# Mutating a minibinder against the KH-like domain of Der

The target is the KH-like domain of Der from Azorhizobium caulinodans, a bacterial GTPase involved in ribosome assembly. The site spans a face of its beta strands, the neighbouring loops and the start of a helix, and it mixes hydrophobic and polar side chains with several arginines and lysines.

Target sequence: TRIPTNPLNRYLQEATDSHPPPAVSGRRVKIRYMTQPKARPPSFVLFCSRPEALPESYLRYITNGLREAFSLPGVPIRLTLREKG

The binder is a 68-residue miniprotein with four helices.

Starting sequence: QLDIAGMSDATVRRVMFNAYVAIIGDLFSDEELRETLAADSADMLRQIAQDFYDDGDENQIRAMEEAQ

Co-folded model of the target and the binder:
Amino acid sequence: TRIPTNPLNRYLQEATDSHPPPAVSGRRVKIRYMTQPKARPPSFVLFCSRPEALPESYLRYITNGLREAFSLPGVPIRLTLREKG
Amino acid sequence: QLDIAGMSDATVRRVMFNAYVAIIGDLFSDEELRETLAADSADMLRQIAQDFYDDGDENQIRAMEEAQ
Repeated sequence: TRIPTNPLNRYLQEATDSHPPPAVSGRRVKIRYMTQPKARPPSFVLFCSRPEALPESYLRYITNGLREAFSLPGVPIRLTLREKG
Repeated sequence: QLDIAGMSDATVRRVMFNAYVAIIGDLFSDEELRETLAADSADMLRQIAQDFYDDGDENQIRAMEEAQ
């Protein structure tokens, strides 16, 4: 099942509001948006300003919340990061 | 130079497909990218296309312009 981009990004906004990404070198990483190009396995792309600055624990926070919000139990979630300024 | 706000729905989908190919085409097939874009509303795609065009690199911008 492919999640449309609009509800996906409502989730993303709520998740980042509740637990903002860390500031690195005095600048917070900007989370731009997410999309799901592939349903099986569930594969997402997260666009953000500095992907290399996001810690793995933050990525797990995002993917754990995705799984719960959209009922994706029992399958690996693939999350790829791409830089968008 | 693109006028994304004035694009037809069909044109914005072509623009976004070319942008996705430029950015994540190494990870996903053309069919997968078309399917995800078909699932999204054209209004949402216009917002995304504007962000991509404002922040895109030269190759991405050229790909978006070629869709028109």

On the target, the strands present Arg32, Tyr33, Ser43, Val45, Phe47, Thr80 and Arg82, the loops supply Arg2, Pro4, Gln36, Pro37, Lys38 and Lys84, and the helix adds Thr5 and Asn6. Each mutant is made from, and compared with, the template, meaning the best design so far. Every structure here, like every gain, loss or tie, is computed rather than measured.

Mutant 1. Swap in p.Thr36Gln + p.Asp40Asn and the predicted binding ends up far weaker. In the template, binder Thr36 hydrogen-bonds to the backbone of target Gln36 and rests against target Pro37, while binder Asp40 bonds to both the backbone and side chain of target Thr5. The mutant cannot be placed reliably on the target. Glutamine's extra length or asparagine's missing charge could upset these close polar contacts.

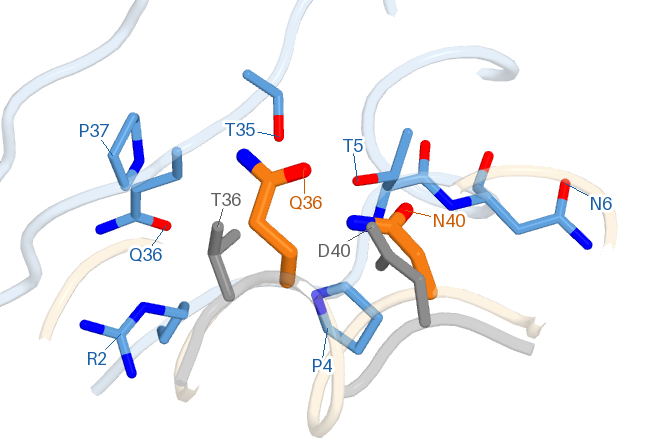
The p.Thr36Gln + p.Asp40Asn mutant is overlaid on the template's pose, with old side chains gray, new ones orange, and target residues, including Thr5, Gln36 and Pro37, blue. Dashes in these pictures mark polar contacts in a single prediction; the description keeps to bonds found in a majority of the models.

Mutant 2. The p.Leu27Val + p.Asp40Glu + p.Met44Thr variant is predicted to bind the target worse. Binder Leu27, in helix 1, normally lies against target Thr80 and Arg82, and binder Met44 joins Asp40 at target Thr5. The new contacts are uncertain, but shortening the hydrophobic side chains or lengthening the acid may spoil the fit.

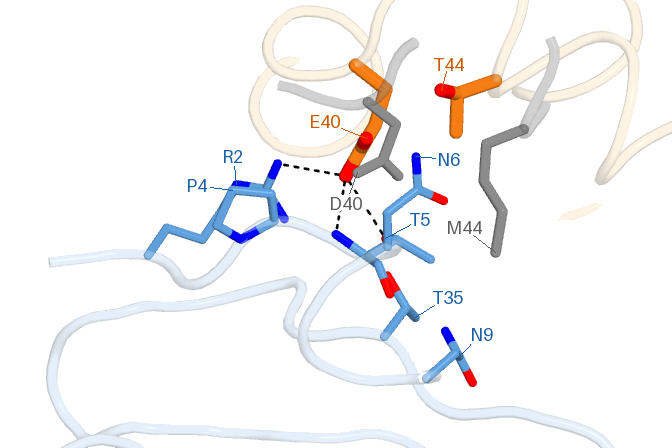
Mutations p.Asp40Glu + p.Met44Thr are shown with target Pro4, Thr5, Asn6 and Asn9.

Mutant 3. Introduced into the binder, p.Leu27Tyr + p.Glu32Phe + p.Asp40Lys gives a computed affinity that is severely compromised. No dependable binding geometry emerges. Phenylalanine cannot reproduce the salt bridge from binder Glu32 to target Lys38, and lysine cannot accept hydrogen bonds from target Thr5 as aspartate can. The tyrosine also adds bulk beside target Thr80, so there are several plausible causes.

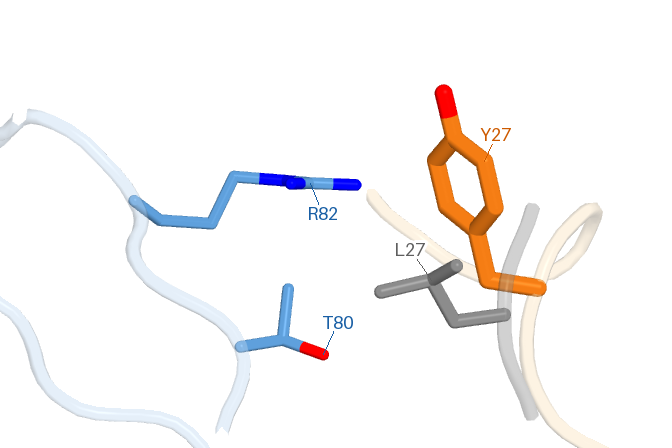
Overlaid on the template's pose, p.Leu27Tyr appears beside target Thr80 and Arg82.

Mutant 4. Swap in p.Tyr20Ala + p.Leu27Tyr + p.Gln60Trp and the design is modelled as a much weaker binder. In the template, binder Tyr20 only grazes target Tyr33 and Thr35, and binder Gln60 hydrogen-bonds to target Lys84. The mutant's position on the target is unresolved. Removing one ring may leave a gap, while adding rings at binder positions 27 and 60 may crowd the interface.

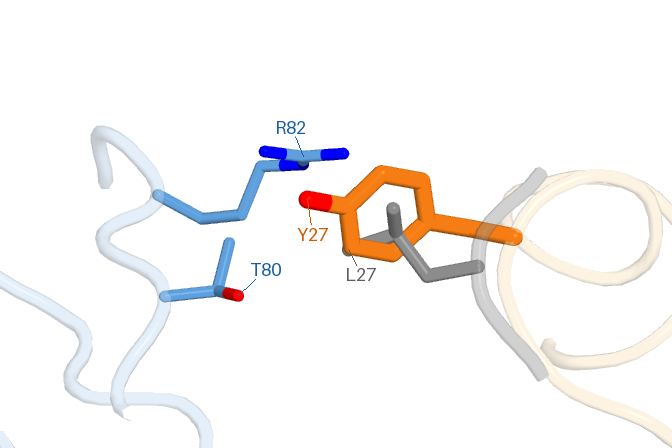
Target Thr80 and Arg82 are drawn with p.Leu27Tyr, superimposed on the template's pose.

Mutant 5. The p.Ile24Asp + p.Glu35Trp variant is expected to bind far worse. Binder Ile24 had nestled against target Val45 and Arg82, and binder Glu35 had paired with target Arg2. There is no trustworthy model of the new complex. Burying a carboxylate against valine is generally costly, which makes the aspartate a likely culprit, although the tryptophan may contribute.

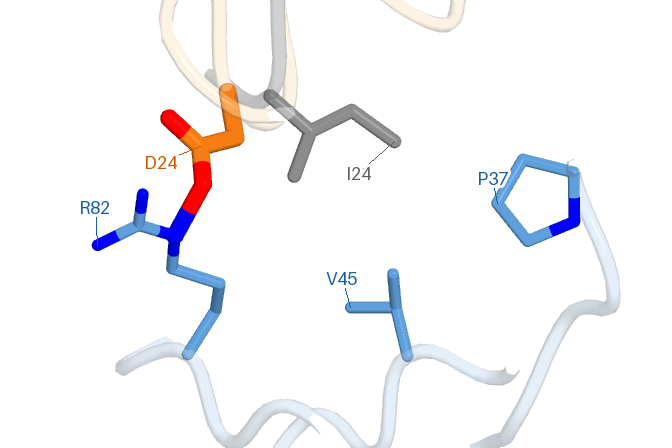
Mutation p.Ile24Asp is shown among target Pro37, Val45 and Arg82.

Mutant 6. Introduced into the binder, p.Glu32Asp + p.Ala39Gly gives an improved predicted affinity. Both positions lie in helix 2. The shorter Asp32 still leans on target Lys38 but gives up the salt bridge, and binder Gly39 brushes target Pro4 just as alanine did. These contacts do not explain the gain. Both mutations are carried forward in the new template.

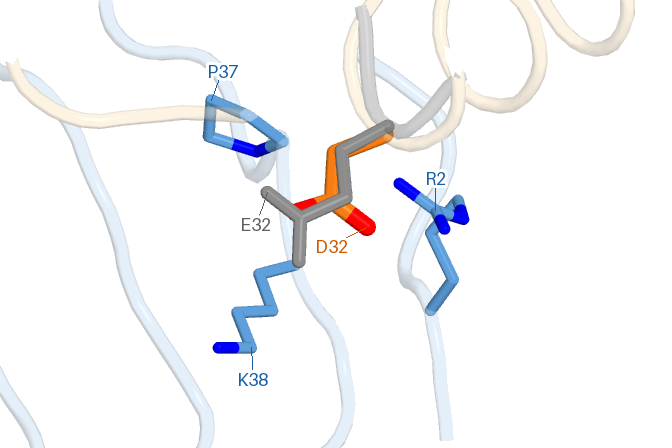
Mutation p.Glu32Asp is shown near target Arg2, Pro37 and Lys38.

Mutant 7. Swap in p.Ala5Pro + p.Ala19Leu + p.Glu31Gln and the design ends up a stronger binder in the prediction. These positions, in a loop, helix 1 and helix 2 respectively, make no lasting target contact before or after. Elsewhere, binder Ile23 gains packing against target Phe47, and binder Asp51 gains packing and a salt bridge with target Lys84. Hydrogen bonds from binder Tyr20 to target Tyr33 and binder Gln60 to target Lys84 disappear. The mutations may subtly reseat the helices, and this mutant becomes the template.

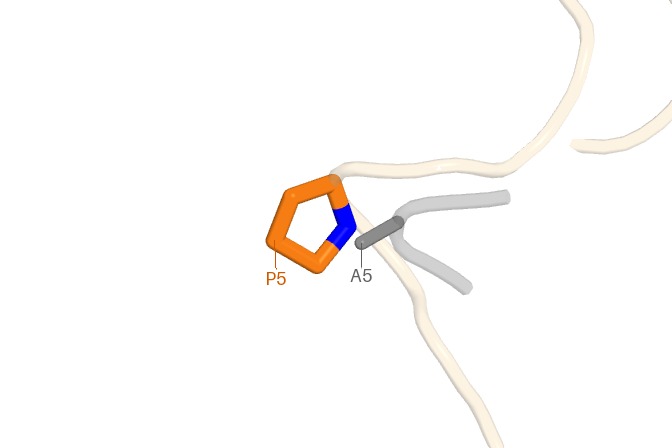
Mutation p.Ala5Pro is shown with no target residue near enough to draw.

Mutant 8. The p.Asp32Glu + p.Asp40Phe + p.Asp55Glu variant is computed to bind much worse, with no well-defined placement. Position 32 merely regains its original residue, but a phenyl ring at 40 cannot hydrogen-bond to target Thr5. Binder Asp55, in helix 3, had formed salt bridges with target Arg32 and Lys84, which a longer acid might also disturb.

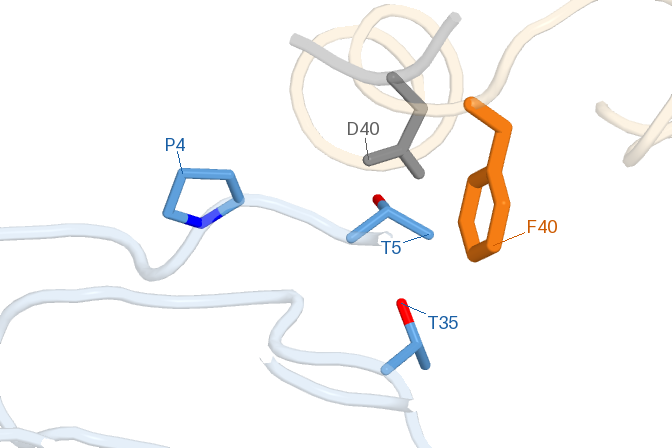
Mutation p.Asp40Phe is shown with target Pro4, Thr5 and Thr35.

Mutant 9. Introduced into the binder, p.Asp40Leu + p.Asp55Glu sharply lowers the expected affinity. The bound arrangement is again uncertain, this time with binder Asp32 untouched. Leucine offers target Thr5 no polar side-chain partner, but because p.Asp55Glu recurs, the blame cannot be assigned to position 40 alone.

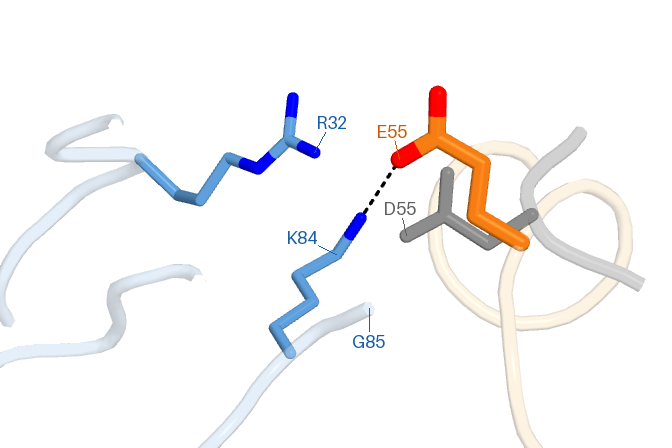
Mutation p.Asp55Glu is shown with target Arg32, Lys84 and Gly85.

Mutant 10. Swap in p.Asp32Asn + p.Glu35Gln + p.Asp51Pro and the modelled binding ends up far weaker. The replaced acids all faced basic residues: binder Asp32 met target Lys38, binder Glu35 met target Arg2, and binder Asp51 bridged target Arg32 and Lys84. No convincing complex is found. Besides the loss of charge, proline lacks a backbone amide hydrogen and may distort helix 3.

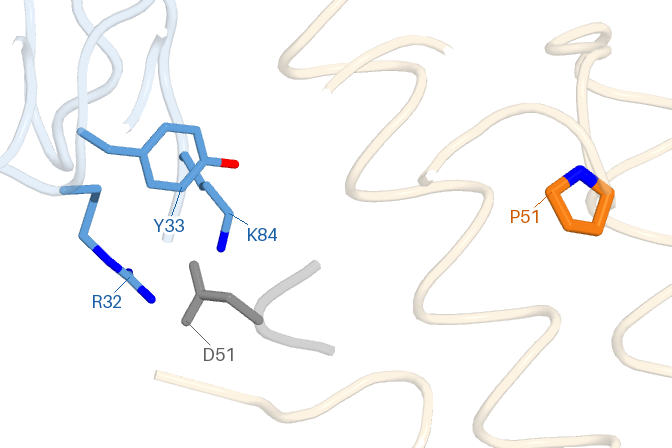
Laid onto the template's pose, p.Asp51Pro appears with target Arg32, Tyr33 and Lys84.

Mutant 11. The p.Ile23Tyr + p.Asp32Glu + p.Asp40Glu variant is predicted to bind far worse. Binder Tyr23 keeps the contact with target Phe47 and the backbone hydrogen bond to target Arg82, but loses isoleucine's packing against that arginine. Binder Glu32 only skims target Lys38. Binder Glu40 retains the bonds to target Thr5 and reaches target Pro4, yet binder Thr36 loses its bond to the backbone of target Gln36. The longer side chains may be nudging helix 2 out of place.

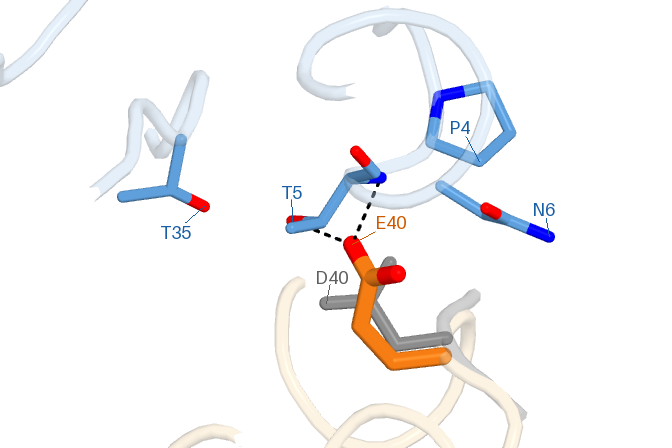
Mutation p.Asp40Glu is shown with target Pro4, Thr5, Asn6 and Thr35.

Mutant 12. Introduced into the binder, p.Phe28Gln + p.Asp32Gln + p.Thr36Leu gives a computed affinity that is greatly reduced. In the template, the Phe28 ring projects from a loop to sit among target Pro37, Lys38, Ser43 and Val45, with binder Asp32 also touching Lys38. The new contacts cannot be established. Losing that ring, or the Thr36 hydroxyl beside the target backbone, could loosen the hold on this target loop.

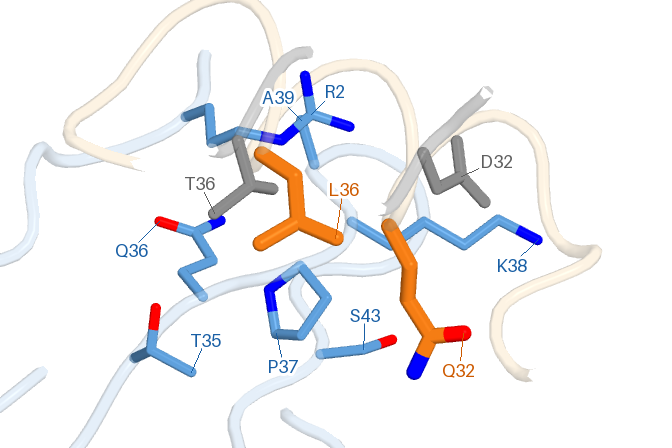
Mutations p.Thr36Leu + p.Asp32Gln are overlaid on the template's pose near target Arg2, Gln36, Pro37 and Lys38.

Mutant 13. Swap in p.Asp40Ser + p.Phe52Gly and the design is expected to be a far weaker binder, with no settled position on the target. Binder Phe52 had pressed against target Tyr33, Phe47 and Lys84. Glycine removes that aromatic surface and may destabilize helix 3, while serine may be too short to replace aspartate at target Thr5.

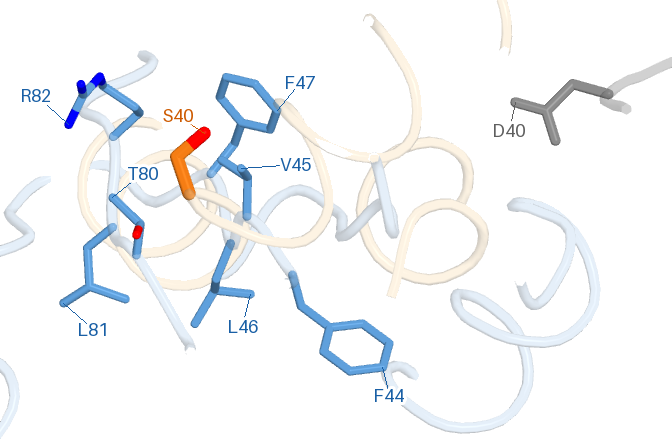
The mutant carrying p.Asp40Ser is laid onto the template's pose, with target Val45, Phe47, Thr80 and Arg82 among the residues drawn.

Mutant 14. The p.Val21Lys + p.Glu35Gln + p.Gln47Asp variant is predicted to bind the target better. Binder positions 21 and 47 have no persistent target contact in either form, and Gln35 exchanges the salt bridge with target Arg2 for a glancing touch. Binder Tyr20 regains its hydrogen bond to target Tyr33, while binder Met44 loses contact with target Asn9. The restored bond may help, though no single mutation can be credited. All three pass into the template.

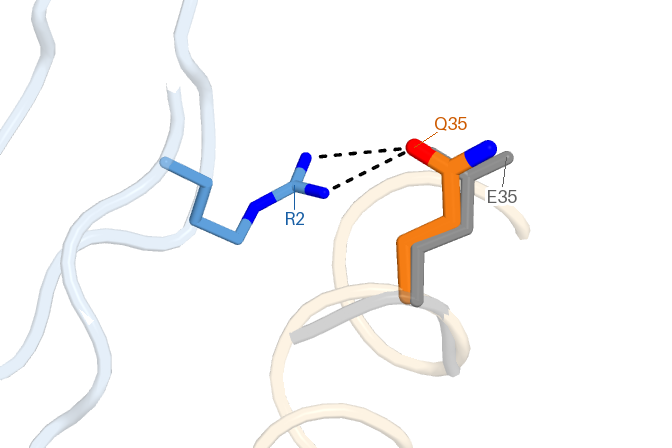
Mutation p.Glu35Gln is shown beside target Arg2.

Mutant 15. Introduced into the binder, p.Met44Thr + p.Glu65Lys leaves the modelled affinity roughly conserved. Binder Met44 had lain against target Thr5 and Asn6, whereas threonine touches Asn6 and hydrogen-bonds to it. Binder position 65, in helix 4, stays off the interface, and binder Ile23 loses its packing against target Arg82. The new bond may offset the lost packing. The template is unchanged.

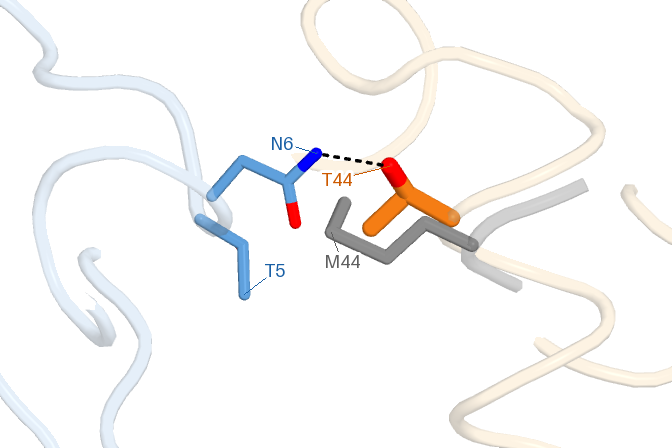
Mutation p.Met44Thr is shown beside target Thr5 and Asn6.

Mutant 16. Swap in p.Ala22Leu + p.Gln35Glu and the design is computed to bind much like the template, which is retained. Binder Leu22, like the alanine before it, has no stable target contact. Binder Glu35 restores the salt bridge with target Arg2, while binder Ile23 again stops packing against target Arg82. An added salt bridge, perhaps largely exposed to water, need not bring a net gain.

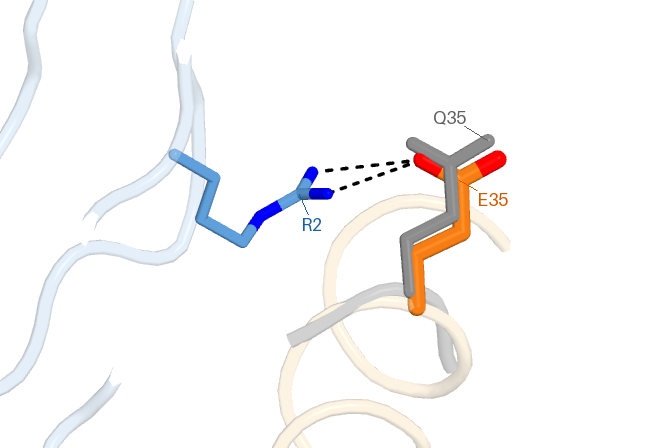
Mutation p.Gln35Glu is shown beside target Arg2.

Mutant 17. The p.Ala22Leu + p.Gln35Glu + p.Met44Thr variant is predicted to bind about as well as the template, and does not replace it. Binder Leu22 remains off the interface, Glu35 hardly reaches target Arg2, and Thr44 now rests on target Thr5. Binder Ile23 loses its packing against target Arg82, and binder Asp51 and Asp55 lose their salt bridges to target Arg32, suggesting that these contacts are dispensable in this setting.

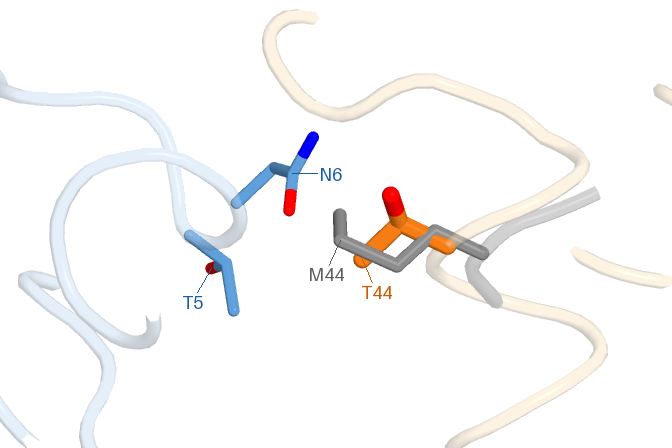
Target Thr5 and Asn6 are drawn next to p.Met44Thr.

The best design overall is mutant 14, which is predicted to bind far better than the starting design and has a confidently modelled interface. It carries p.Ala5Pro + p.Ala19Leu + p.Val21Lys + p.Glu31Gln + p.Glu32Asp + p.Glu35Gln + p.Ala39Gly + p.Gln47Asp.

Final sequence: QLDIPGMSDATVRRVMFNLYKAIIGDLFSDQDLRQTLAGDSADMLRDIAQDFYDDGDENQIRAMEEAQ

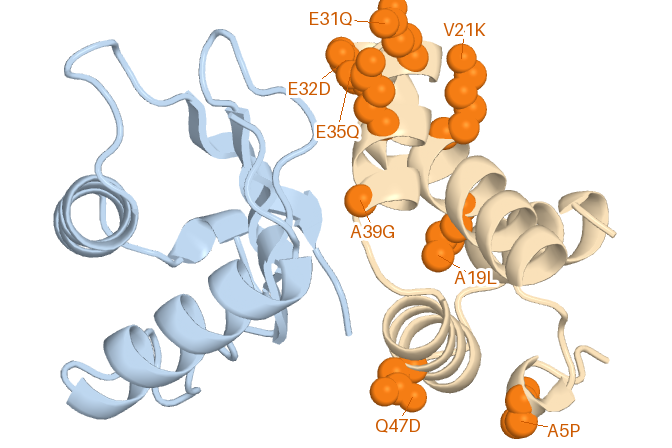
The whole final complex is shown with the target pale blue, the binder pale orange, and side chains that differ from the start as orange spheres.

For this target, the predictions favor a hydrophobic centre with closely fitted polar edges. Aliphatic side chains at binder positions 23, 24 and 27 cover target Val45, Phe47, Thr80 and Arg82. Binder Phe28 fills the space beside target Pro37, while binder Ile48 and Phe52 meet target Tyr33, to which binder Tyr20 hydrogen-bonds.

At the edges, the favored binder residues are short and polar: Asp40 at target Thr5, Thr36 at the backbone of target Gln36, and Asp32 beside target Lys38. Every mutant that replaces Asp40 fares worse, although each also carries other mutations. Binder Asp26 complements target Arg82, and binder Asp51 and Asp55 complement target Lys84 and Arg32. Binder position 35 appears to accept glutamate or glutamine, and position 44 methionine or threonine.

The predicted gains come from groups of mutations at or beyond the rim, with the centre left intact. With the caution that no mutation is tested alone, the predictions favor avoiding tyrosine at binder positions 23 and 27, charge at 24, proline at 51, loss of the rings at 20, 28 and 52, and replacement of Thr36 or Asp40.